# A helical minibinder on a bacterial PTS EIIA domain

The binder covers a surface of a bacterial PTS EIIA type-2 domain-containing protein that combines a helix rich in basic side chains, a strand bearing a histidine, and several neighbouring loops.

Target sequence: MLLSDLLTADRIRVPLRSRDKRSVLRELIGLVAEGPVQADEVLQAVIAREAILSTGIGYGVAVPHGRCDTVPDLRLAAGNSPEPIGFDALDGRPVRLFFLIAGPEALASAHIKALSRITRLVRREPIRHRLIQARDPEEFHRYIVEAEGR

Starting binder, 65 residues: NEAIEKFKEIVKGSPDLTEEERLEVLDEMEKELFAQLYKVKQNPSEETYRNLDEIMDLIDEFTDQ

Here is the predicted structure of the unmutated complex.
Amino acid sequence: MLLSDLLTADRIRVPLRSRDKRSVLRELIGLVAEGPVQADEVLQAVIAREAILSTGIGYGVAVPHGRCDTVPDLRLAAGNSPEPIGFDALDGRPVRLFFLIAGPEALASAHIKALSRITRLVRREPIRHRLIQARDPEEFHRYIVEAEGR
Amino acid sequence: NEAIEKFKEIVKGSPDLTEEERLEVLDEMEKELFAQLYKVKQNPSEETYRNLDEIMDLIDEFTDQ
């Protein structure tokens, strides 16, 4: 599994326009959901998951995610913010880099594998820095391609 | 780590899991991933980094089965 194959440039928002947790979630979900009903269903799943334990994993990174059977395949959205956004992260710090995952329960294995891949990617400080500093979706995507050895 | 050792036994044994049991293991692995991420942030150390690497490797191996 390559994140660069899963994440297309049209599902990247650089920069994110939103400035709070709920609006960032809605903005990212808008990149993967088809219409407002599906978007609300994805949001409910993401909020339910977030309530268990924050997906703000530290280093200015959050990985909001949810299983939603109305989404027909595994979908990834990503973005960065020029300003740090409060996200209730585990380290108590605000977030600038986001990866959102949505997909049906039947693809739970692929969903968790994507979470593991994102974690491996963003642990690398130079990669985090480049993604946070990316100026447009194509540059953001290219940094992921390069980080995956392509 | 007790949870990681449990997952090692599951992956090593390659058991015939029902779909429900498999989903439970995936849910537990996800929870453990985020627990280990939290522990790395609280105390960055060789041990906490190793534990994070181990859960990610187990996720990869289990999802390849």

At the start, binder helix 2 runs from the target's Ser109 and Ile112, past His65, to the loops around Tyr59 and Leu90. Binder helix 3 presents carboxylates to the target's Lys113, Arg117, Arg120 and Arg123. All structures and binding changes here come from prediction, and none is measured. Each trial edits the best binder so far, called the reference, and only improvements are carried forward.

## The basic helix and the loops

Trial 1 is p.Asp60Glu, at a helix 3 aspartate that forms salt bridges with the target's Arg117 and Arg120. The variant looks like neither a better nor a worse binder in the prediction. Glutamate keeps only the Arg117 bridge, so holding both arginines from here seems unnecessary.

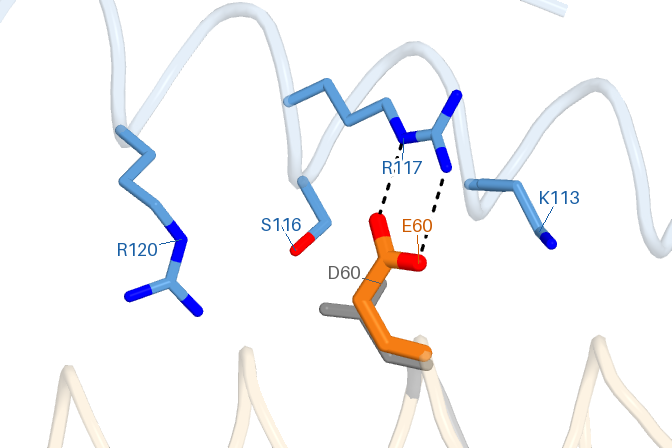
The p.Asp60Glu edit near target Lys113, Arg117 and Arg120, with the old side chain gray, the new one orange and target residues blue. The close-ups each come from a single predicted structure, whose polar contacts are dashed; some don't hold up in repeat predictions, and the text doesn't count them.

Trial 2, p.Lys41His, replaces a helix 2 lysine that lies against the target's Tyr59 and pairs with Asp91. The edit is expected to raise affinity, and the variant becomes the reference. Histidine gives up the salt bridge but hydrogen-bonds to the target's Ile57 backbone and nestles against Gly58, Tyr59, Leu90 and Asp91. A compact polar ring probably fits these loops better than a flexible chain.

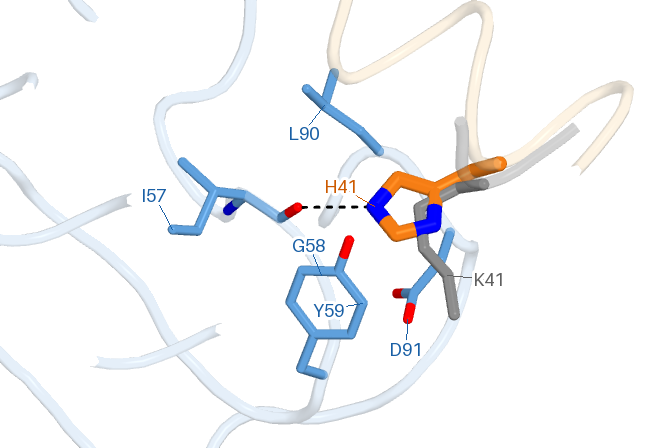
The p.Lys41His edit with target Ile57, Gly58, Tyr59, Leu90 and Asp91.

Trial 3, p.Ala35Glu, changes a helix 2 alanine that only grazes the target's Leu53. Affinity is estimated to be close to that of the reference. Glutamate is equally peripheral and finds no partner for its charge.

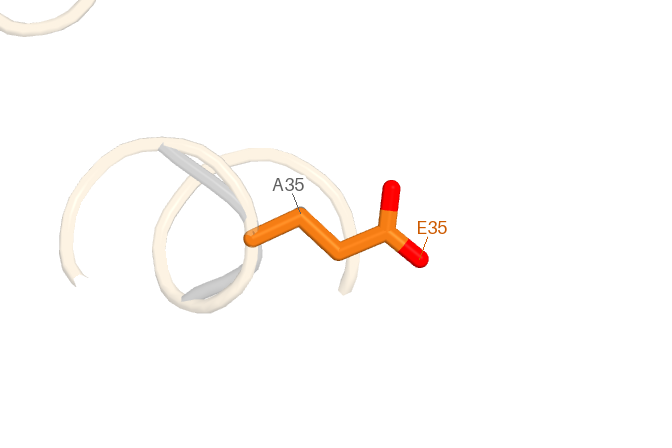
The p.Ala35Glu edit, with no target residue near enough to draw.

Trial 4 is p.Tyr49Trp, where the helix 3 tyrosine just brushes the target's Tyr59 and Arg123. The predicted outcome is a wash. The larger ring rests on both residues, but extra packing at this edge apparently adds little.

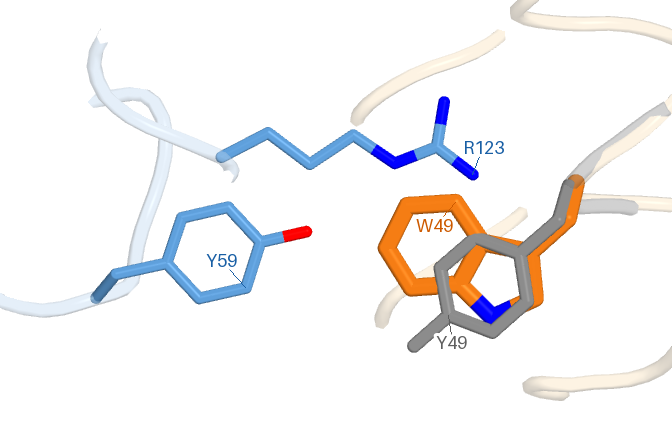
The p.Tyr49Trp edit beside target Tyr59 and Arg123.

## The nonpolar side of the target helix

Trial 5, p.Leu26Ile, alters a helix 2 leucine seated on the target's Ala108, Ser109 and Ile112. The modelled variant looks about as good a binder as the reference. Isoleucine covers the same residues, suggesting that branching matters little here.

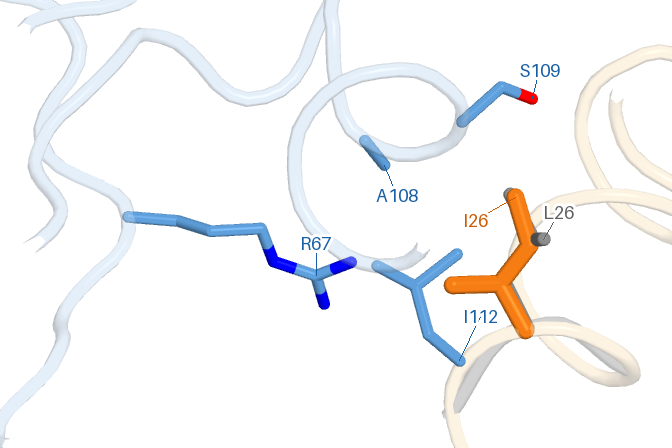
The p.Leu26Ile edit with target Ala108, Ser109 and Ile112.

Trial 6 combines p.Leu26Gln at that same site, p.Asp60Glu at the bridge to target Arg117 and Arg120, and p.Asp64Asn at a helix 3 bridge to target Lys113. Together they are expected to leave affinity intact. Gln26 leaves the target's Ile112 but hydrogen-bonds to the Ser109 backbone, Glu60 holds Arg117, and Asn64 hydrogen-bonds to Lys113. These positions seem accommodating, although opposing effects could cancel.

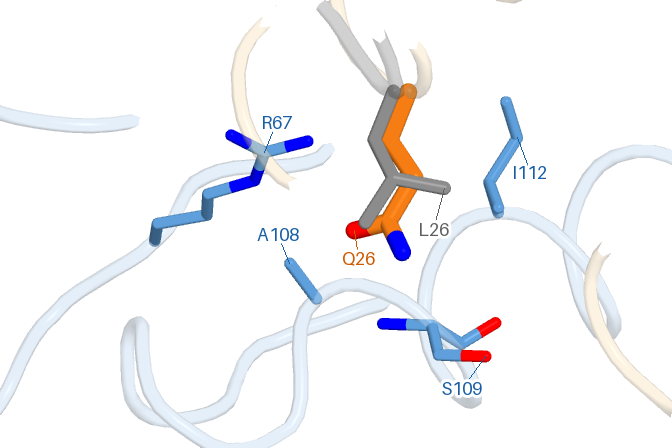
The p.Leu26Gln edit with target Ala108, Ser109 and Ile112.

Trial 7, p.Ile59Asp, replaces a helix 3 isoleucine that sits against the target's Ile112 and Ser116. Affinity is estimated to fall below that of the reference. Aspartate still touches Ile112 and hydrogen-bonds to Ser116, but that bond probably cannot repay the cost of stripping water from a carboxylate beside a nonpolar group.

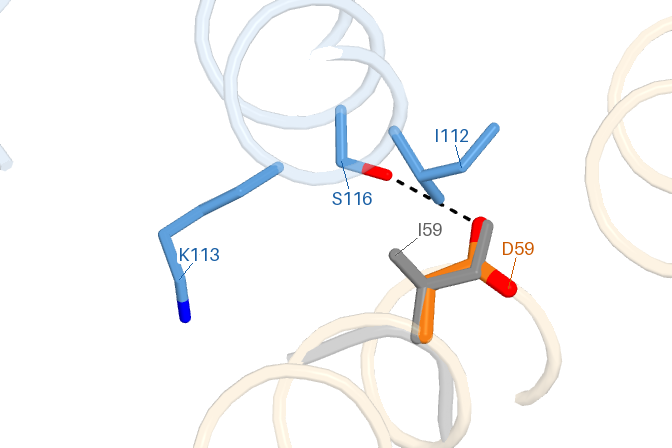
The p.Ile59Asp edit with target Ile112, Lys113 and Ser116.

Trial 8 is p.Leu33Gln, at a helix 2 leucine in only light contact with the target's Leu115 and Thr119. The computed result is a loss against the reference. Glutamine gains a hydrogen bond to Thr119, so the contacts alone do not explain this. Leucine may help seal the interface or support the binder's own core.

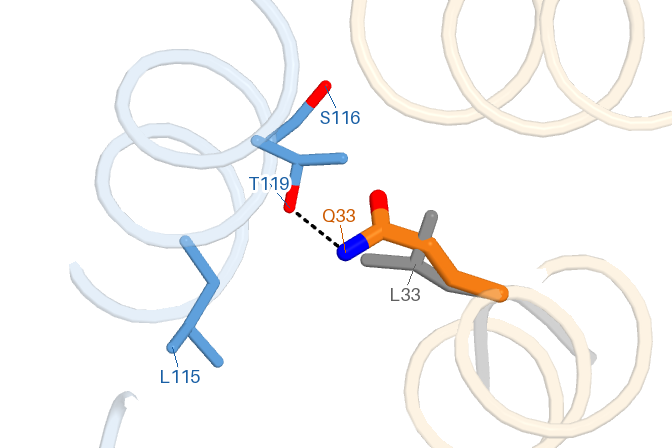
The p.Leu33Gln edit near target Leu115, Ser116 and Thr119.

Trial 9 brings together p.Leu33Val, p.His41Tyr and p.Met56Gln. Leu33 skims target Leu115 and Thr119, and His41 sits in the loops, bonded to the target's Ile57 backbone. Met56, on helix 3, lies across target Thr119 and Arg120, with a backbone hydrogen bond to the latter. The variant is predicted to be a far worse binder.

Val33 hardly reaches Thr119. Tyr41 trades the Ile57 bond for a backbone hydrogen bond with target Tyr59 and leaves Leu90, while Gln56 hydrogen-bonds to Thr119 and Arg123. Reduced nonpolar cover and a poorer loop fit are both plausible, but the edits cannot be separated.

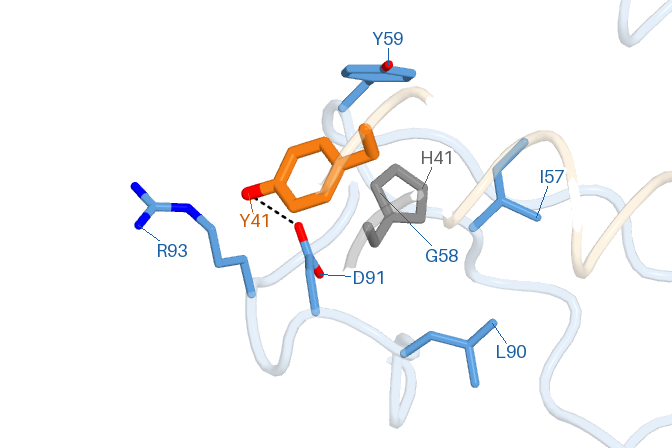
The p.His41Tyr edit with target Ile57, Gly58, Tyr59, Leu90 and Asp91.

## The periphery and the centre

Trial 10, p.Asp57Asn, neutralizes a helix 3 aspartate paired with the target's Arg120. The edit is expected to preserve affinity. Asparagine hydrogen-bonds to the same arginine, which appears to be enough.

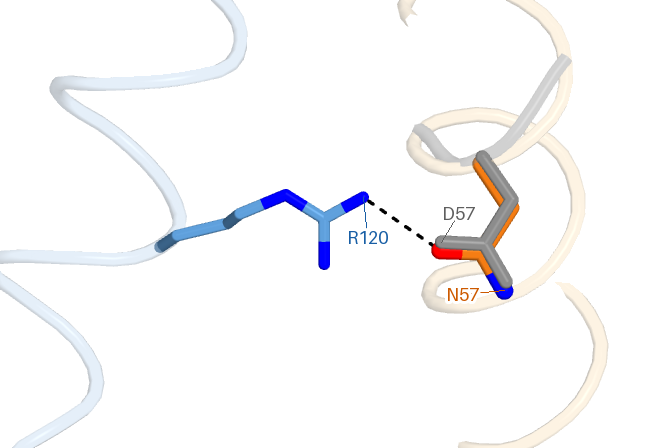
The p.Asp57Asn edit facing target Arg120.

Trial 11 is p.Glu2Pro, at a helix 1 glutamate with no persistent target contact. Estimated affinity stays near that of the reference. Proline makes no steady contact either, and helices generally tolerate it in their first turn.

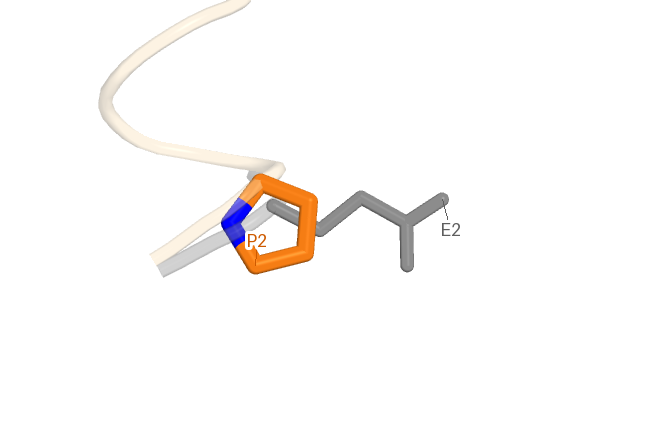
The p.Glu2Pro edit, with no target residue within drawing range.

Trial 12 combines p.Leu26Arg, p.Glu30Lys and p.His41Tyr. Leu26 covers target Ala108, Ser109 and Ile112, and His41 occupies the loops. Glu30, midway along helix 2, pairs with target Arg49, hydrogen-bonds to His65 and lies against Ile112 and Leu115. The predicted outcome is a large loss.

Lys30 loses both polar interactions and puts positive charge near the target's Arg49 and Arg67. Arg26 keeps its packing and adds a bond to Ser109, while Tyr41 only grazes target Tyr59. Repulsion is a likely contributor, though the lost loop contacts may matter too.

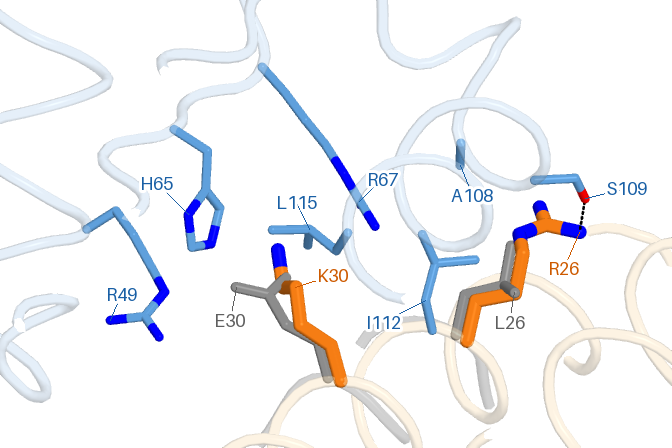
The p.Glu30Lys and p.Leu26Arg edits with target Arg49, His65, Arg67, Ser109 and Ile112.

Trial 13, p.Ile59Tyr, returns to the isoleucine on target Ile112 and Ser116. The modelled variant looks like a weaker binder than the reference. Tyrosine retains Ile112 but loses Ser116. Taken with the aspartate result, this suggests a site suited to a medium-sized aliphatic group.

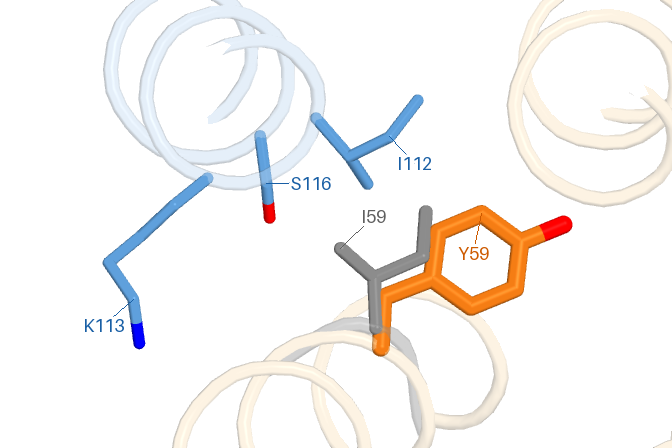
The p.Ile59Tyr edit with target Ile112, Lys113 and Ser116.

## Across both contact helices

Trial 14 joins p.Phe34Tyr, p.Leu52Ala and p.Ile59Leu. On helix 2, Phe34 contacts target Thr55, Ile57, Val63 and His65. On helix 3, Leu52 leans on target Arg123, and Ile59 on Ile112 and Ser116. The combination is expected to lower affinity.

Tyr34 loses Val63 and His65 and picks up target Leu53, Ala52 scarcely reaches Arg123, and Leu59 keeps both partners. The hydroxyl may displace the ring, and alanine offers less surface, but neither effect is isolated.

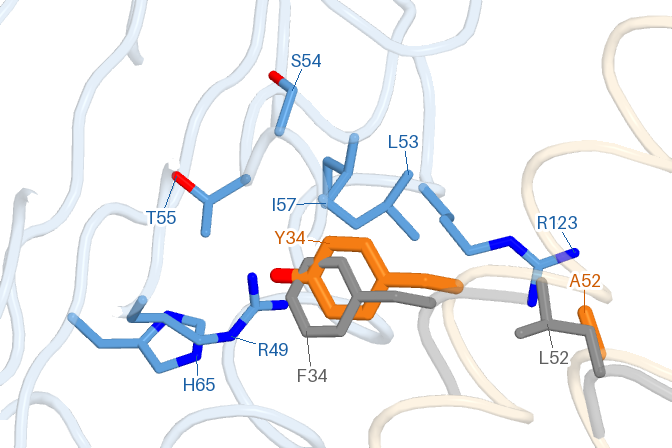
The p.Phe34Tyr and p.Leu52Ala edits with target Leu53, Thr55, Ile57, His65 and Arg123.

Trial 15 comprises p.Leu23Val, p.Leu26Ile and p.Leu52Phe. These leucines rest respectively on target Glu105, the patch from Ala108 to Ile112, and Arg123. Affinity is estimated to be similar to that of the reference. Val23 makes only glancing contacts, Ile26 keeps the patch, and Phe52 spans Thr119 and Arg123. Staying hydrophobic may suffice at these positions.

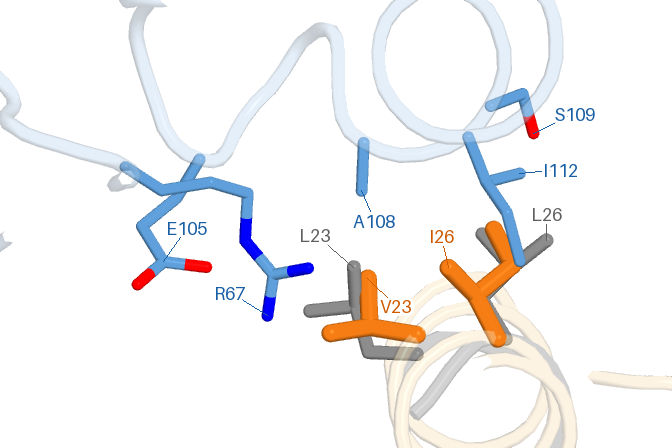
The p.Leu26Ile and p.Leu23Val edits with target Glu105, Ala108, Ser109 and Ile112.

Trial 16 combines p.Leu23Asn, p.Glu30Gln and p.Asp60Trp. Leu23 touches target Glu105, Glu30 engages Arg49 and His65, and Asp60 bridges Arg117 and Arg120. Against the reference, the computed outcome is a heavy loss.

Asn23 has no lasting contact, Gln30 hydrogen-bonds to His65 and Arg67 but loses the Arg49 bridge, and Trp60 lies on Lys113 and Arg117 without ion pairing. Removing two carboxylates from a basic surface is the likeliest cause, though each edit's share is unknown.

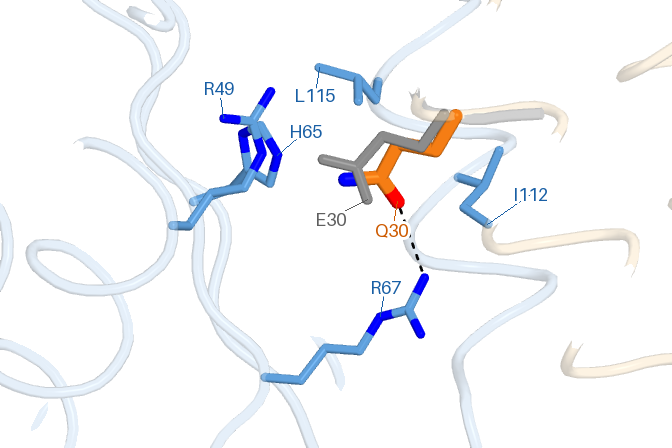
The p.Glu30Gln edit with target Arg49, His65 and Arg67.

Trial 17 makes p.Gln42His, p.Tyr49Asp and p.Asp60Glu. Gln42, on helix 2, has no steady target contact, Tyr49 brushes target Tyr59 and Arg123, and Asp60 pairs with Arg117 and Arg120. The variant is predicted to be a better binder and becomes the reference.

His42 grazes target Leu90, Asp49 forms a salt bridge with Arg123, and Glu60 bridges Lys113 and Arg117. Since p.Asp60Glu alone made little difference in the starting binder, the new charge at 49 is an attractive explanation, but no variant tests it separately.

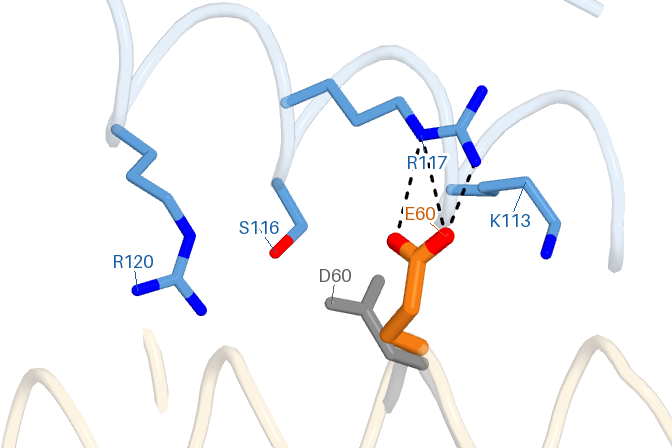
The p.Asp60Glu edit with target Lys113, Arg117 and Arg120.

## The interface as a whole

The best design carries p.Lys41His, p.Gln42His, p.Tyr49Asp and p.Asp60Glu. It is predicted to bind better than the start, with a confidently modelled interface.

Final binder: NEAIEKFKEIVKGSPDLTEEERLEVLDEMEKELFAQLYKVHHNPSEETDRNLDEIMDLIEEFTDQ

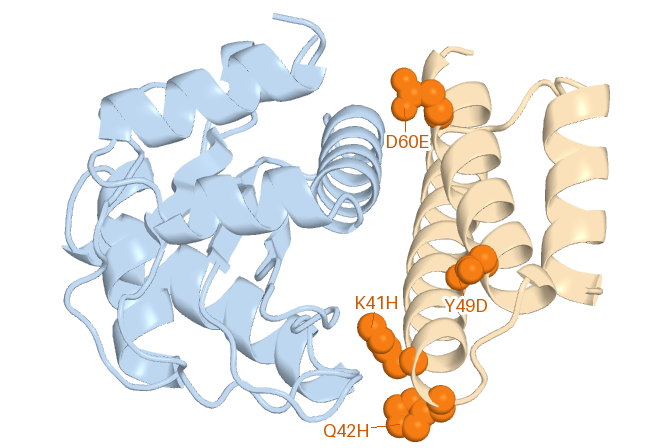
The final complex, with the target pale blue, the binder pale orange and side chains that differ from the start as orange spheres.

The predictions favor a nonpolar centre bordered by acids. On binder helix 2, they favor histidine at 41 for the target's loops and leucine over glutamine at 33. On helix 3, they favor a medium-sized aliphatic residue at 59, against target Ile112. Combined edits give weaker support for keeping the binder's Phe34, Met56 and a sizeable hydrophobe at 52, and for Glu30 facing target Arg49 and His65.

Acids at binder positions 49, 53, 57, 60 and 64 complement the target's basic helix, although 57 and 64 appear to accept asparagine. Binder positions 2, 26 and 35 look permissive. The predictions argue against aspartate or tyrosine at 59 and, less directly, against tyrosine at 41 or losing the negative charges at 30 and 60. A new hydrogen bond seems a poor trade for nonpolar cover in the middle of this interface.